# An antibody Fv against a TusA family sulfurtransferase

The target was a TusA family sulfurtransferase from *Thermosulfurimonas*: MKFVEKMQADVTVDLVYRMCPMHLLEPEEFLKELEVGQILEILTDYDGALEDIPAWCARKGQEFLGLKEDEGFFRFYIKKVRDTEKHPELKK

The starting antibody Fv was: VH: EVQLVESGGGLVQPGGSLRLSCAASGFTLNKVAMHWVRQAPGKGLEWVAYISSEGDPTYYADSVKGRFTISADTSKNTAYLQMNSLRAEDTAVYYCARVPSRGESGGLLRRYFAYWGQGTLVTVSS VL: DIQMTQSPSSLSASVGDRVTITCRASQSIDKKLAWYQQKPGKAPKLLIYSADNLQSGVPSRFSGSRSGTDFTLTISSLQPEDFATYYCQQRYIGPPTFGQGTKVEIK

The two are predicted to dock like this:
Amino acid sequence: MKFVEKMQADVTVDLVYRMCPMHLLEPEEFLKELEVGQILEILTDYDGALEDIPAWCARKGQEFLGLKEDEGFFRFYIKKVRDTEKHPELKK
Amino acid sequence: EVQLVESGGGLVQPGGSLRLSCAASGFTLNKVAMHWVRQAPGKGLEWVAYISSEGDPTYYADSVKGRFTISADTSKNTAYLQMNSLRAEDTAVYYCARVPSRGESGGLLRRYFAYWGQGTLVTVSS
Amino acid sequence: DIQMTQSPSSLSASVGDRVTITCRASQSIDKKLAWYQQKPGKAPKLLIYSADNLQSGVPSRFSGSRSGTDFTLTISSLQPEDFATYYCQQRYIGPPTFGQGTKVEIK
Repeated sequence: MKFVEKMQADVTVDLVYRMCPMHLLEPEEFLKELEVGQILEILTDYDGALEDIPAWCARKGQEFLGLKEDEGFFRFYIKKVRDTEKHPELKK
Repeated sequence: EVQLVESGGGLVQPGGSLRLSCAASGFTLNKVAMHWVRQAPGKGLEWVAYISSEGDPTYYADSVKGRFTISADTSKNTAYLQMNSLRAEDTAVYYCARVPSRGESGGLLRRYFAYWGQGTLVTVSS
Repeated sequence: DIQMTQSPSSLSASVGDRVTITCRASQSIDKKLAWYQQKPGKAPKLLIYSADNLQSGVPSRFSGSRSGTDFTLTISSLQPEDFATYYCQQRYIGPPTFGQGTKVEIK
């Protein structure tokens, strides 16, 4: 697990103290608000995110920068390194 | 030695306001988050509010959101709970509490209140 | 919110008895459960964290266990100073929530 200091982020999504099971967490939807090169910060107190967010980044080809353990929740940092999944036919 | 001392409780009419204080010693508020937890007479415990050691973010129970404001003054090592638009159901002993710091306990997300003040009674009587 | 249901609401027992208190979560909370003891007029005291870890300074007669969403606090040999109300608390996801409490009375 890669731990980092708090980073500046372009978008912050705050899910702390929310009933938000990890299977409903949709990082792709949050990344739509960003341009390539920008950083998303996700605040969550869900332990499953420790596995789910890095795995999602690897599967979808986004860069997982690391996380900071804050006071009762995590701050996850994702760098958008490519547009969200696109139909290859639409890029013609 | 970690100590938390609440003050500012008292009798107030419905619709009134009151500010509670939590004086901390044995640690600095700029290093750890603070919580408020309340207990109505003869009832169980209810979490009320959270403030980060940096003052932001703050979080509130739905029952108090919009009426209560948690804050801290690090120069006085004191946390506060400003309570507005008080209702009879807000009658309770109010505790300030904190979780262990990283150096005091292992594991990720210290989740359990290891330190509590002695409480201050707020009575809202119509 | 995650509901925590304790049973029984109260019990009476003799010194030396084994006492068992149960807390059931409304959904899976992993091991993210703590037990507190509260004596009359005092603040709660943390006994057990992460379902089965004994907090420093807590007597070894206290223990915690988990079976699925059912959590148990056991006092192996009740002592007079164990007269108190006991609460469970989860902090898995959503706001921290507490059980309604179990009052232990010593005969």

The site centred on the target strands carrying Glu69, Phe73 and Phe74, with Glu71 in the turn between them. Nearby lay Phe3, a stretch from Asp14 through Tyr17 to Met19, and an acidic patch at Asp45 and Asp47.

Binder residues carry H: or L: for the heavy or light chain, and target residues have no prefix. Numbering is sequential along each chain, not by an antibody scheme. Each mutant was compared with the reference, the best design up to that point. All structures and binding outcomes here were computed, and none came from an assay.

## The binder loops around Glu69, Glu71 and Tyr17

The first mutant combined H: serine 53 to glycine, H: arginine 102 to serine, H: leucine 109 to arginine and L: isoleucine 93 to glycine. Introducing these greatly decreased predicted affinity. Originally, H:Ser53 hydrogen-bonded to Glu71, H:Arg102 paired with Glu69, H:Leu109 lay against Phe73 and Phe74, and L:Ile93 against Met19 and Tyr46. The mutant could not be placed reliably on the target, and no single replacement could be blamed.

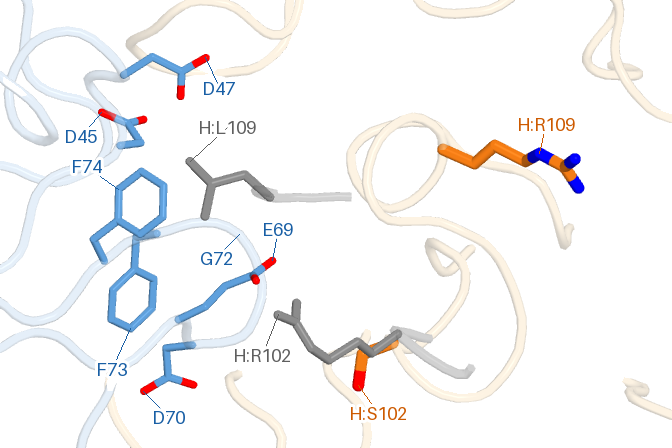
H: leucine 109 to arginine and H: arginine 102 to serine, overlaid on the earlier pose near Asp45, Glu69 and Phe74, with old side chains gray, new ones orange and target residues blue. Here and below, any dashes link polar atoms that lie close in one sampled model; the text counts only contacts that most of the models share.

With L: glycine 94 to aspartate, the story was much weaker predicted binding. This CDR-L3 glycine had only grazed Tyr17, Arg18, Met19 and Asp45. No dependable pose emerged for the mutant, but an added side chain may have crowded the spot, and its negative charge may have repelled Asp45.

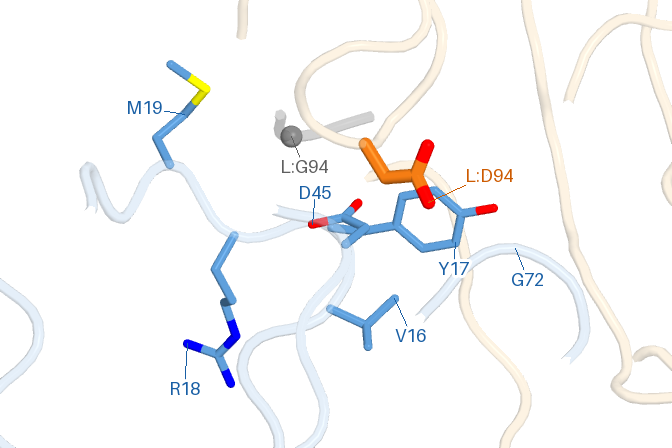
L: glycine 94 to aspartate, overlaid on the earlier pose beside Tyr17, Met19 and Asp45.

For H: leucine 29 to asparagine, H: proline 57 to lysine and H: glycine 107 to serine, the model returned greatly improved binding. In CDR-H2, H:Pro57 had rested on Phe73, whereas H:Lys57 formed a salt bridge with Asp14 and lay against Leu43. H:Asn29 hydrogen-bonded to Glu71 where leucine had made no lasting contact, while H:Ser107 lost the glycine's faint touch on Glu69.

The new polar contacts plausibly outweighed the hydrogen bonds to Glu71 lost by H:Ser52 and H:Ser53, though no replacement was tested alone. All three entered the reference.

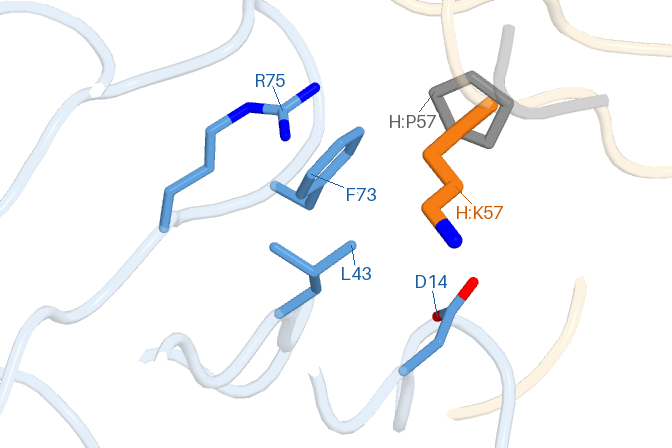
H: proline 57 to lysine, with Asp14, Leu43, Phe73 and Arg75.

## CDR-H3 and the surface from Phe3 to Asp47

Changing H: arginine 102 to tyrosine brought an improvement in predicted binding. In this reference the arginine leaned on Phe3. Tyrosine kept that contact and added a hydrogen bond from its backbone to Glu69, suggesting a better seated loop. Although L:Ile93 lost touch with Cys20, the mutant became the reference.

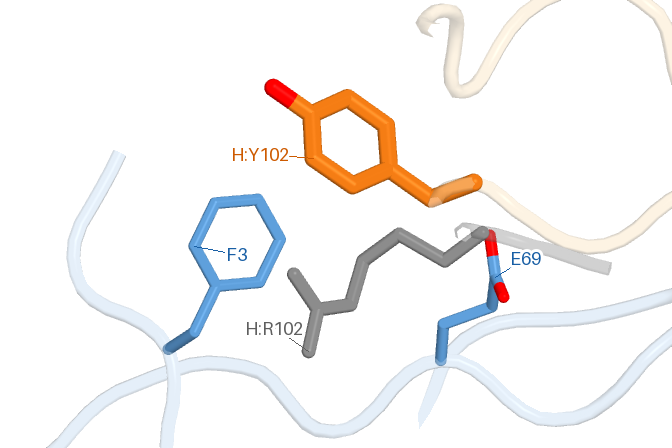
H: arginine 102 to tyrosine, with Phe3 and Glu69.

Next came H: alanine 33 to histidine, H: leucine 109 to proline and L: isoleucine 93 to glycine, and the predicted call was sharply reduced binding. H:His33 met Glu71 as alanine had, but H:Pro109 gave up the contact with Asp47 and L:Gly93 scarcely reached Met19. The backbone bond from H:Tyr102 to Glu69 also vanished. Lost packing and a loop distorted by proline were both plausible causes.

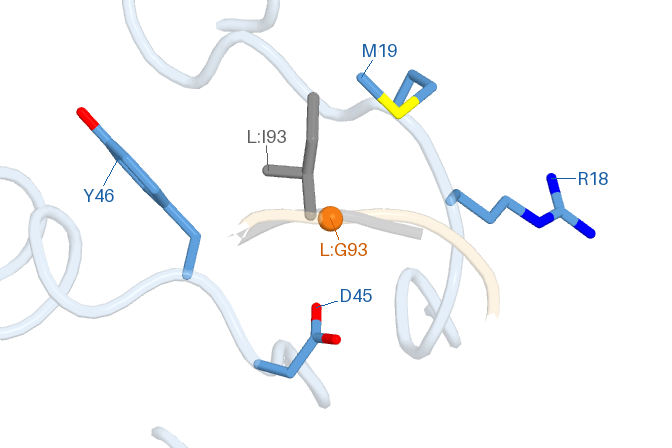
L: isoleucine 93 to glycine, with Arg18, Met19, Asp45 and Tyr46.

Introducing H: valine 99 to isoleucine, H: tyrosine 102 to arginine, H: glycine 103 to serine and H: serine 105 to threonine increased predicted affinity. The restored H:Arg102 kept both the Phe3 contact and the backbone bond to Glu69, so neither required tyrosine. H:Ile99 touched Glu71 less than valine had, H:Ser103 and H:Thr105 made no lasting contact, and H:Glu104 came near the like-charged Glu71. These contacts did not explain the gain. All four replacements were carried forward.

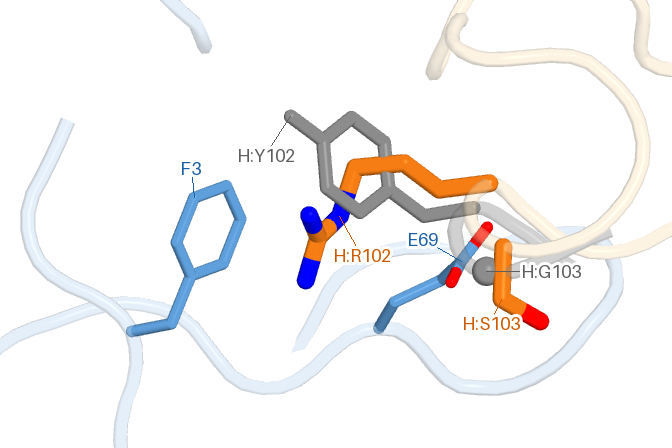
H: tyrosine 102 to arginine and H: glycine 103 to serine, with Phe3 and Glu69.

The mutant with H: lysine 57 to asparagine, H: leucine 108 to glycine and H: arginine 111 to lysine was expected to bind worse. H:Asn57 traded the Asp14 salt bridge for contacts with Phe73 and Arg75. H:Gly108 vacated the largely hydrophobic patch of Phe3, Leu50, Glu69 and Phe74. H:Lys111 still paired with Asp47 but lost arginine's hydrogen bond to the Gly72 backbone. Any of these losses could have contributed.

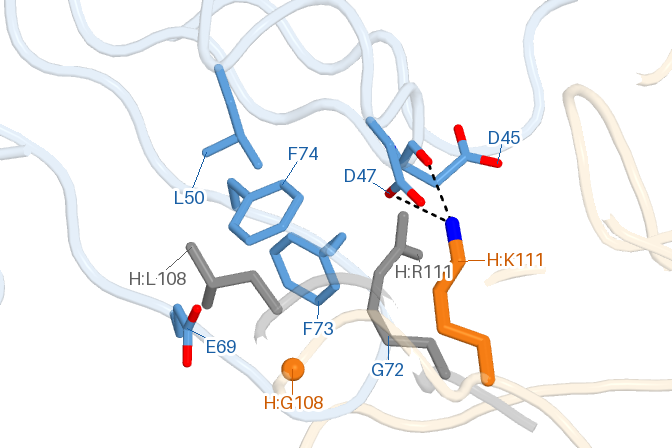
H: arginine 111 to lysine and H: leucine 108 to glycine, with Asp47, Leu50, Gly72 and Phe74.

The model's output for H: leucine 108 to phenylalanine was impaired binding. The ring kept all of leucine's partners and also reached Leu67, so the contacts alone did not account for the decline. Perhaps a rigid, flat ring fitted this patch less comfortably than a branched aliphatic chain.

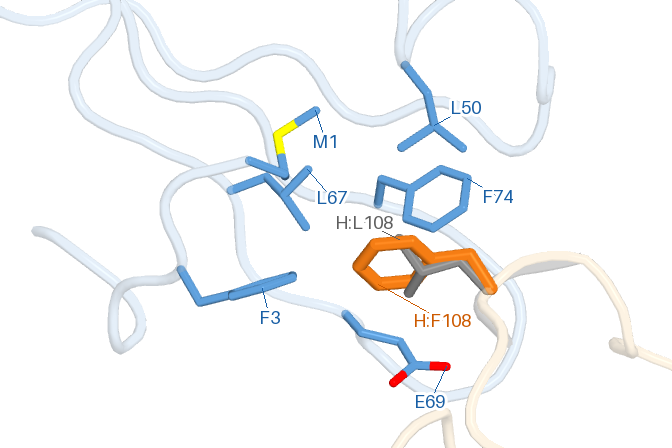
H: leucine 108 to phenylalanine, with Phe3, Leu50, Leu67 and Phe74.

Switching H: leucine 109 to asparagine gave a decline in computed binding. Leucine had rested against Asp47, while the smaller, polar asparagine only brushed Asp47 and Leu50. The position appeared to need a side chain that could lie against this helical part of the target.

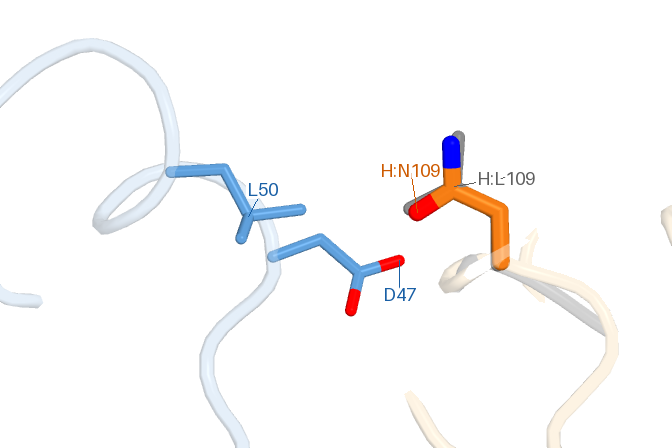
H: leucine 109 to asparagine, with Asp47 and Leu50.

## Tyr17, Phe73 and the neighbouring acidic residues

For H: tyrosine 50 to leucine, the predicted call was enhanced binding. The CDR-H2 tyrosine had contacted Tyr17 and Phe73 and hydrogen-bonded to the Glu71 backbone. H:Leu50 gave up that bond but nestled against all of those residues. H:His35 and the H:Ile99 backbone gained contacts with Glu71, and H:Leu108 reached Leu67. The smaller side chain may have let the target's turn settle in more closely. This mutant became the reference.

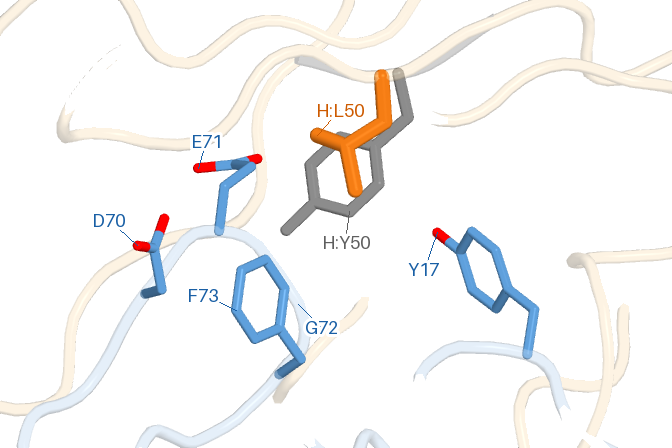
H: tyrosine 50 to leucine, with Tyr17, Glu71 and Phe73.

Introducing H: aspartate 56 to glutamate, H: arginine 111 to lysine, L: tyrosine 92 to tryptophan and L: proline 96 to arginine left predicted affinity about unchanged. H:Glu56 and H:Lys111 preserved the salt bridges to Arg75 and Asp47, though lysine again lacked the bond to Gly72. L:Trp92 made firmer contact with Tyr46 and L:Arg96 paired with Asp45, while L:Pro95 slipped off Tyr17. Gains and losses may have cancelled, and the reference stood.

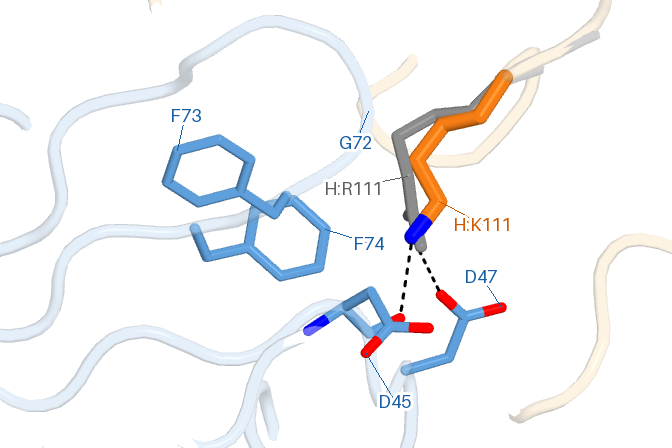
H: arginine 111 to lysine, with Asp45, Asp47, Gly72 and Phe74.

With H: serine 52 to aspartate, H: aspartate 56 to glutamate and L: glycine 94 to asparagine, the upshot was far worse predicted binding. H:Asp52 gained a salt bridge to Arg75 but sat near the like-charged Asp70, and H:Glu56 paired with Lys6 instead of Arg75. L:Asn94 pressed against Tyr17 and hydrogen-bonded to Asp45. Losing the glycine was a reasonable suspect, given the earlier aspartate, but this mutant did not isolate it.

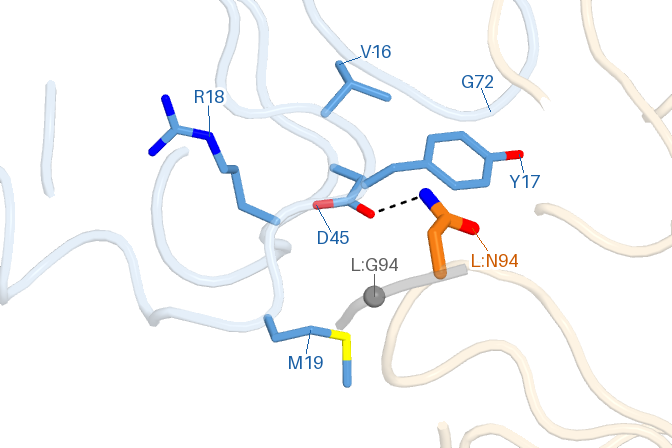
L: glycine 94 to asparagine, with Tyr17, Met19 and Asp45.

Modelling H: leucine 109 to arginine returned essentially unaltered binding. Arginine exchanged leucine's Asp47 contact for packing against Leu50 and a salt bridge with Glu51. Unlike asparagine, it was apparently long enough to stay engaged with this surface. The reference kept leucine.

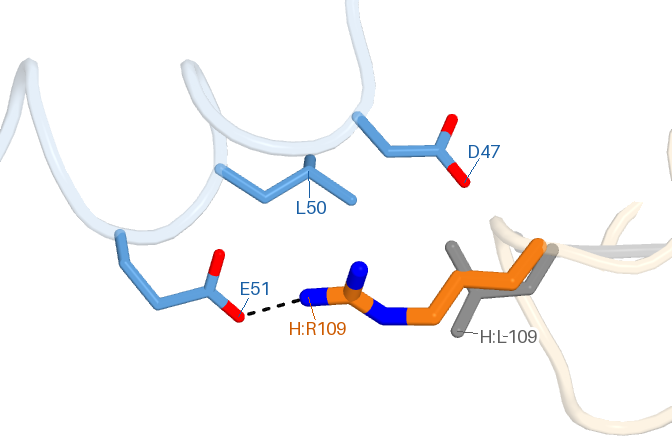
H: leucine 109 to arginine, with Asp47, Leu50 and Glu51.

Combining H: tyrosine 59 to arginine, L: proline 95 to serine and L: proline 96 to valine produced a steep decline in predicted binding. H:Arg59 still lay on Val16 and Tyr17, and replaced tyrosine's hydrogen bond to Asp14 with a salt bridge. Both prolines had sat against Tyr17, which their successors hardly reached, and H:Leu50 lost Glu71 and Phe73. A looser enclosure around Tyr17 was one possible cause, though the three effects could not be separated.

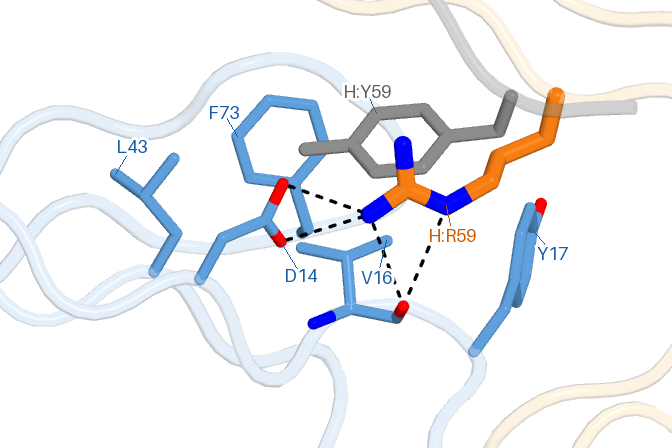
H: tyrosine 59 to arginine, with Asp14, Val16 and Tyr17.

For L: glycine 94 to phenylalanine, the prediction was greatly reduced binding. Where glycine had merely skimmed the target, L:Phe94 contacted Val16 and Tyr17 and made a backbone hydrogen bond with Arg18. However, H:Leu50 came away from Tyr17 and Phe73, and H:Leu108 from Leu67. Making room for the ring seemed to cost the heavy chain its fit.

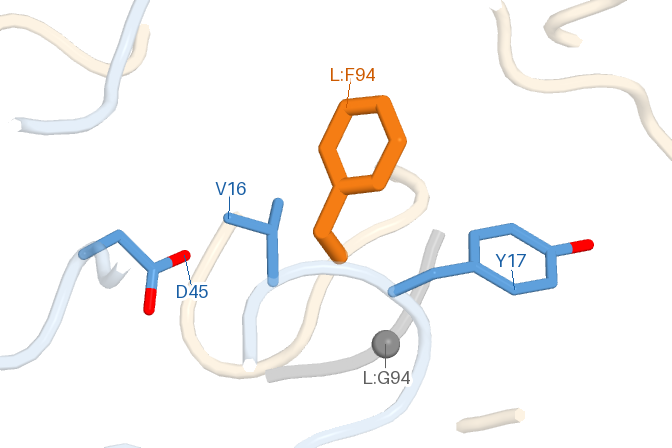
L: glycine 94 to phenylalanine, with the old binder overlaid on the new pose near Val16, Tyr17 and Asp45.

## The whole interface

The best design was the one made by H: tyrosine 50 to leucine, and it was predicted to bind far better than the start. It also carried H:Asn29, H:Lys57, H:Ile99, H:Ser103, H:Thr105 and H:Ser107, with the light chain unchanged.

Its sequence was: VH: EVQLVESGGGLVQPGGSLRLSCAASGFTNNKVAMHWVRQAPGKGLEWVALISSEGDKTYYADSVKGRFTISADTSKNTAYLQMNSLRAEDTAVYYCARIPSRSETGSLLRRYFAYWGQGTLVTVSS VL: DIQMTQSPSSLSASVGDRVTITCRASQSIDKKLAWYQQKPGKAPKLLIYSADNLQSGVPSRFSGSRSGTDFTLTISSLQPEDFATYYCQQRYIGPPTFGQGTKVEIK

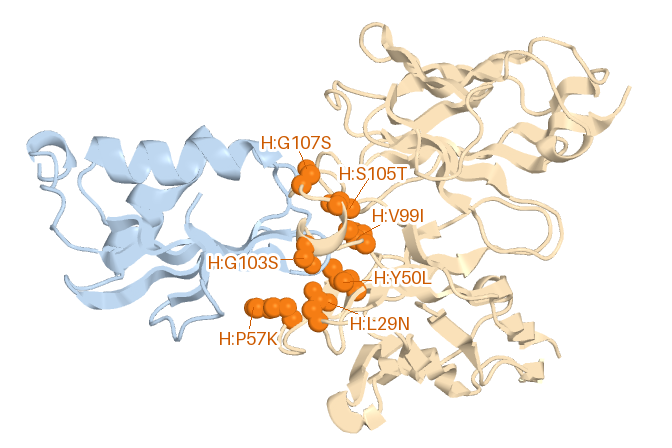
The final complex, with the target pale blue, the binder pale orange and side chains that differ from the start as orange spheres.

The predictions favored well-fitted hydrophobic side chains over bulkier ones. Leucine beat an aromatic residue both at H:50, against Tyr17, Glu71 and Phe73, and at H:108, against Phe3, Leu50 and Phe74. At H:109, leucine and arginine served about equally. The best model also surrounded Tyr17 with H:Trp47, H:Tyr59, L:Pro95 and L:Pro96, and placed L:Ile93 on Met19, although none of these was tested alone.

The target's acidic residues were met by positive side chains and backbone hydrogen bonds. H:Lys57 paired with Asp14, and H:Arg111, L:Lys32 and L:Arg91 with Asp47. The H:Ile99 backbone held Glu71, while the H:102 backbone held Glu69 with either arginine or tyrosine lying on Phe3.

Above all, the predictions favored keeping glycine at L:94, since every mutant that replaced it fared far worse, even when it gained local contacts. They also argued against phenylalanine at H:108, a short polar residue at H:109 and, less directly, trimming the side chains that packed around Tyr17, Met19 and Phe74.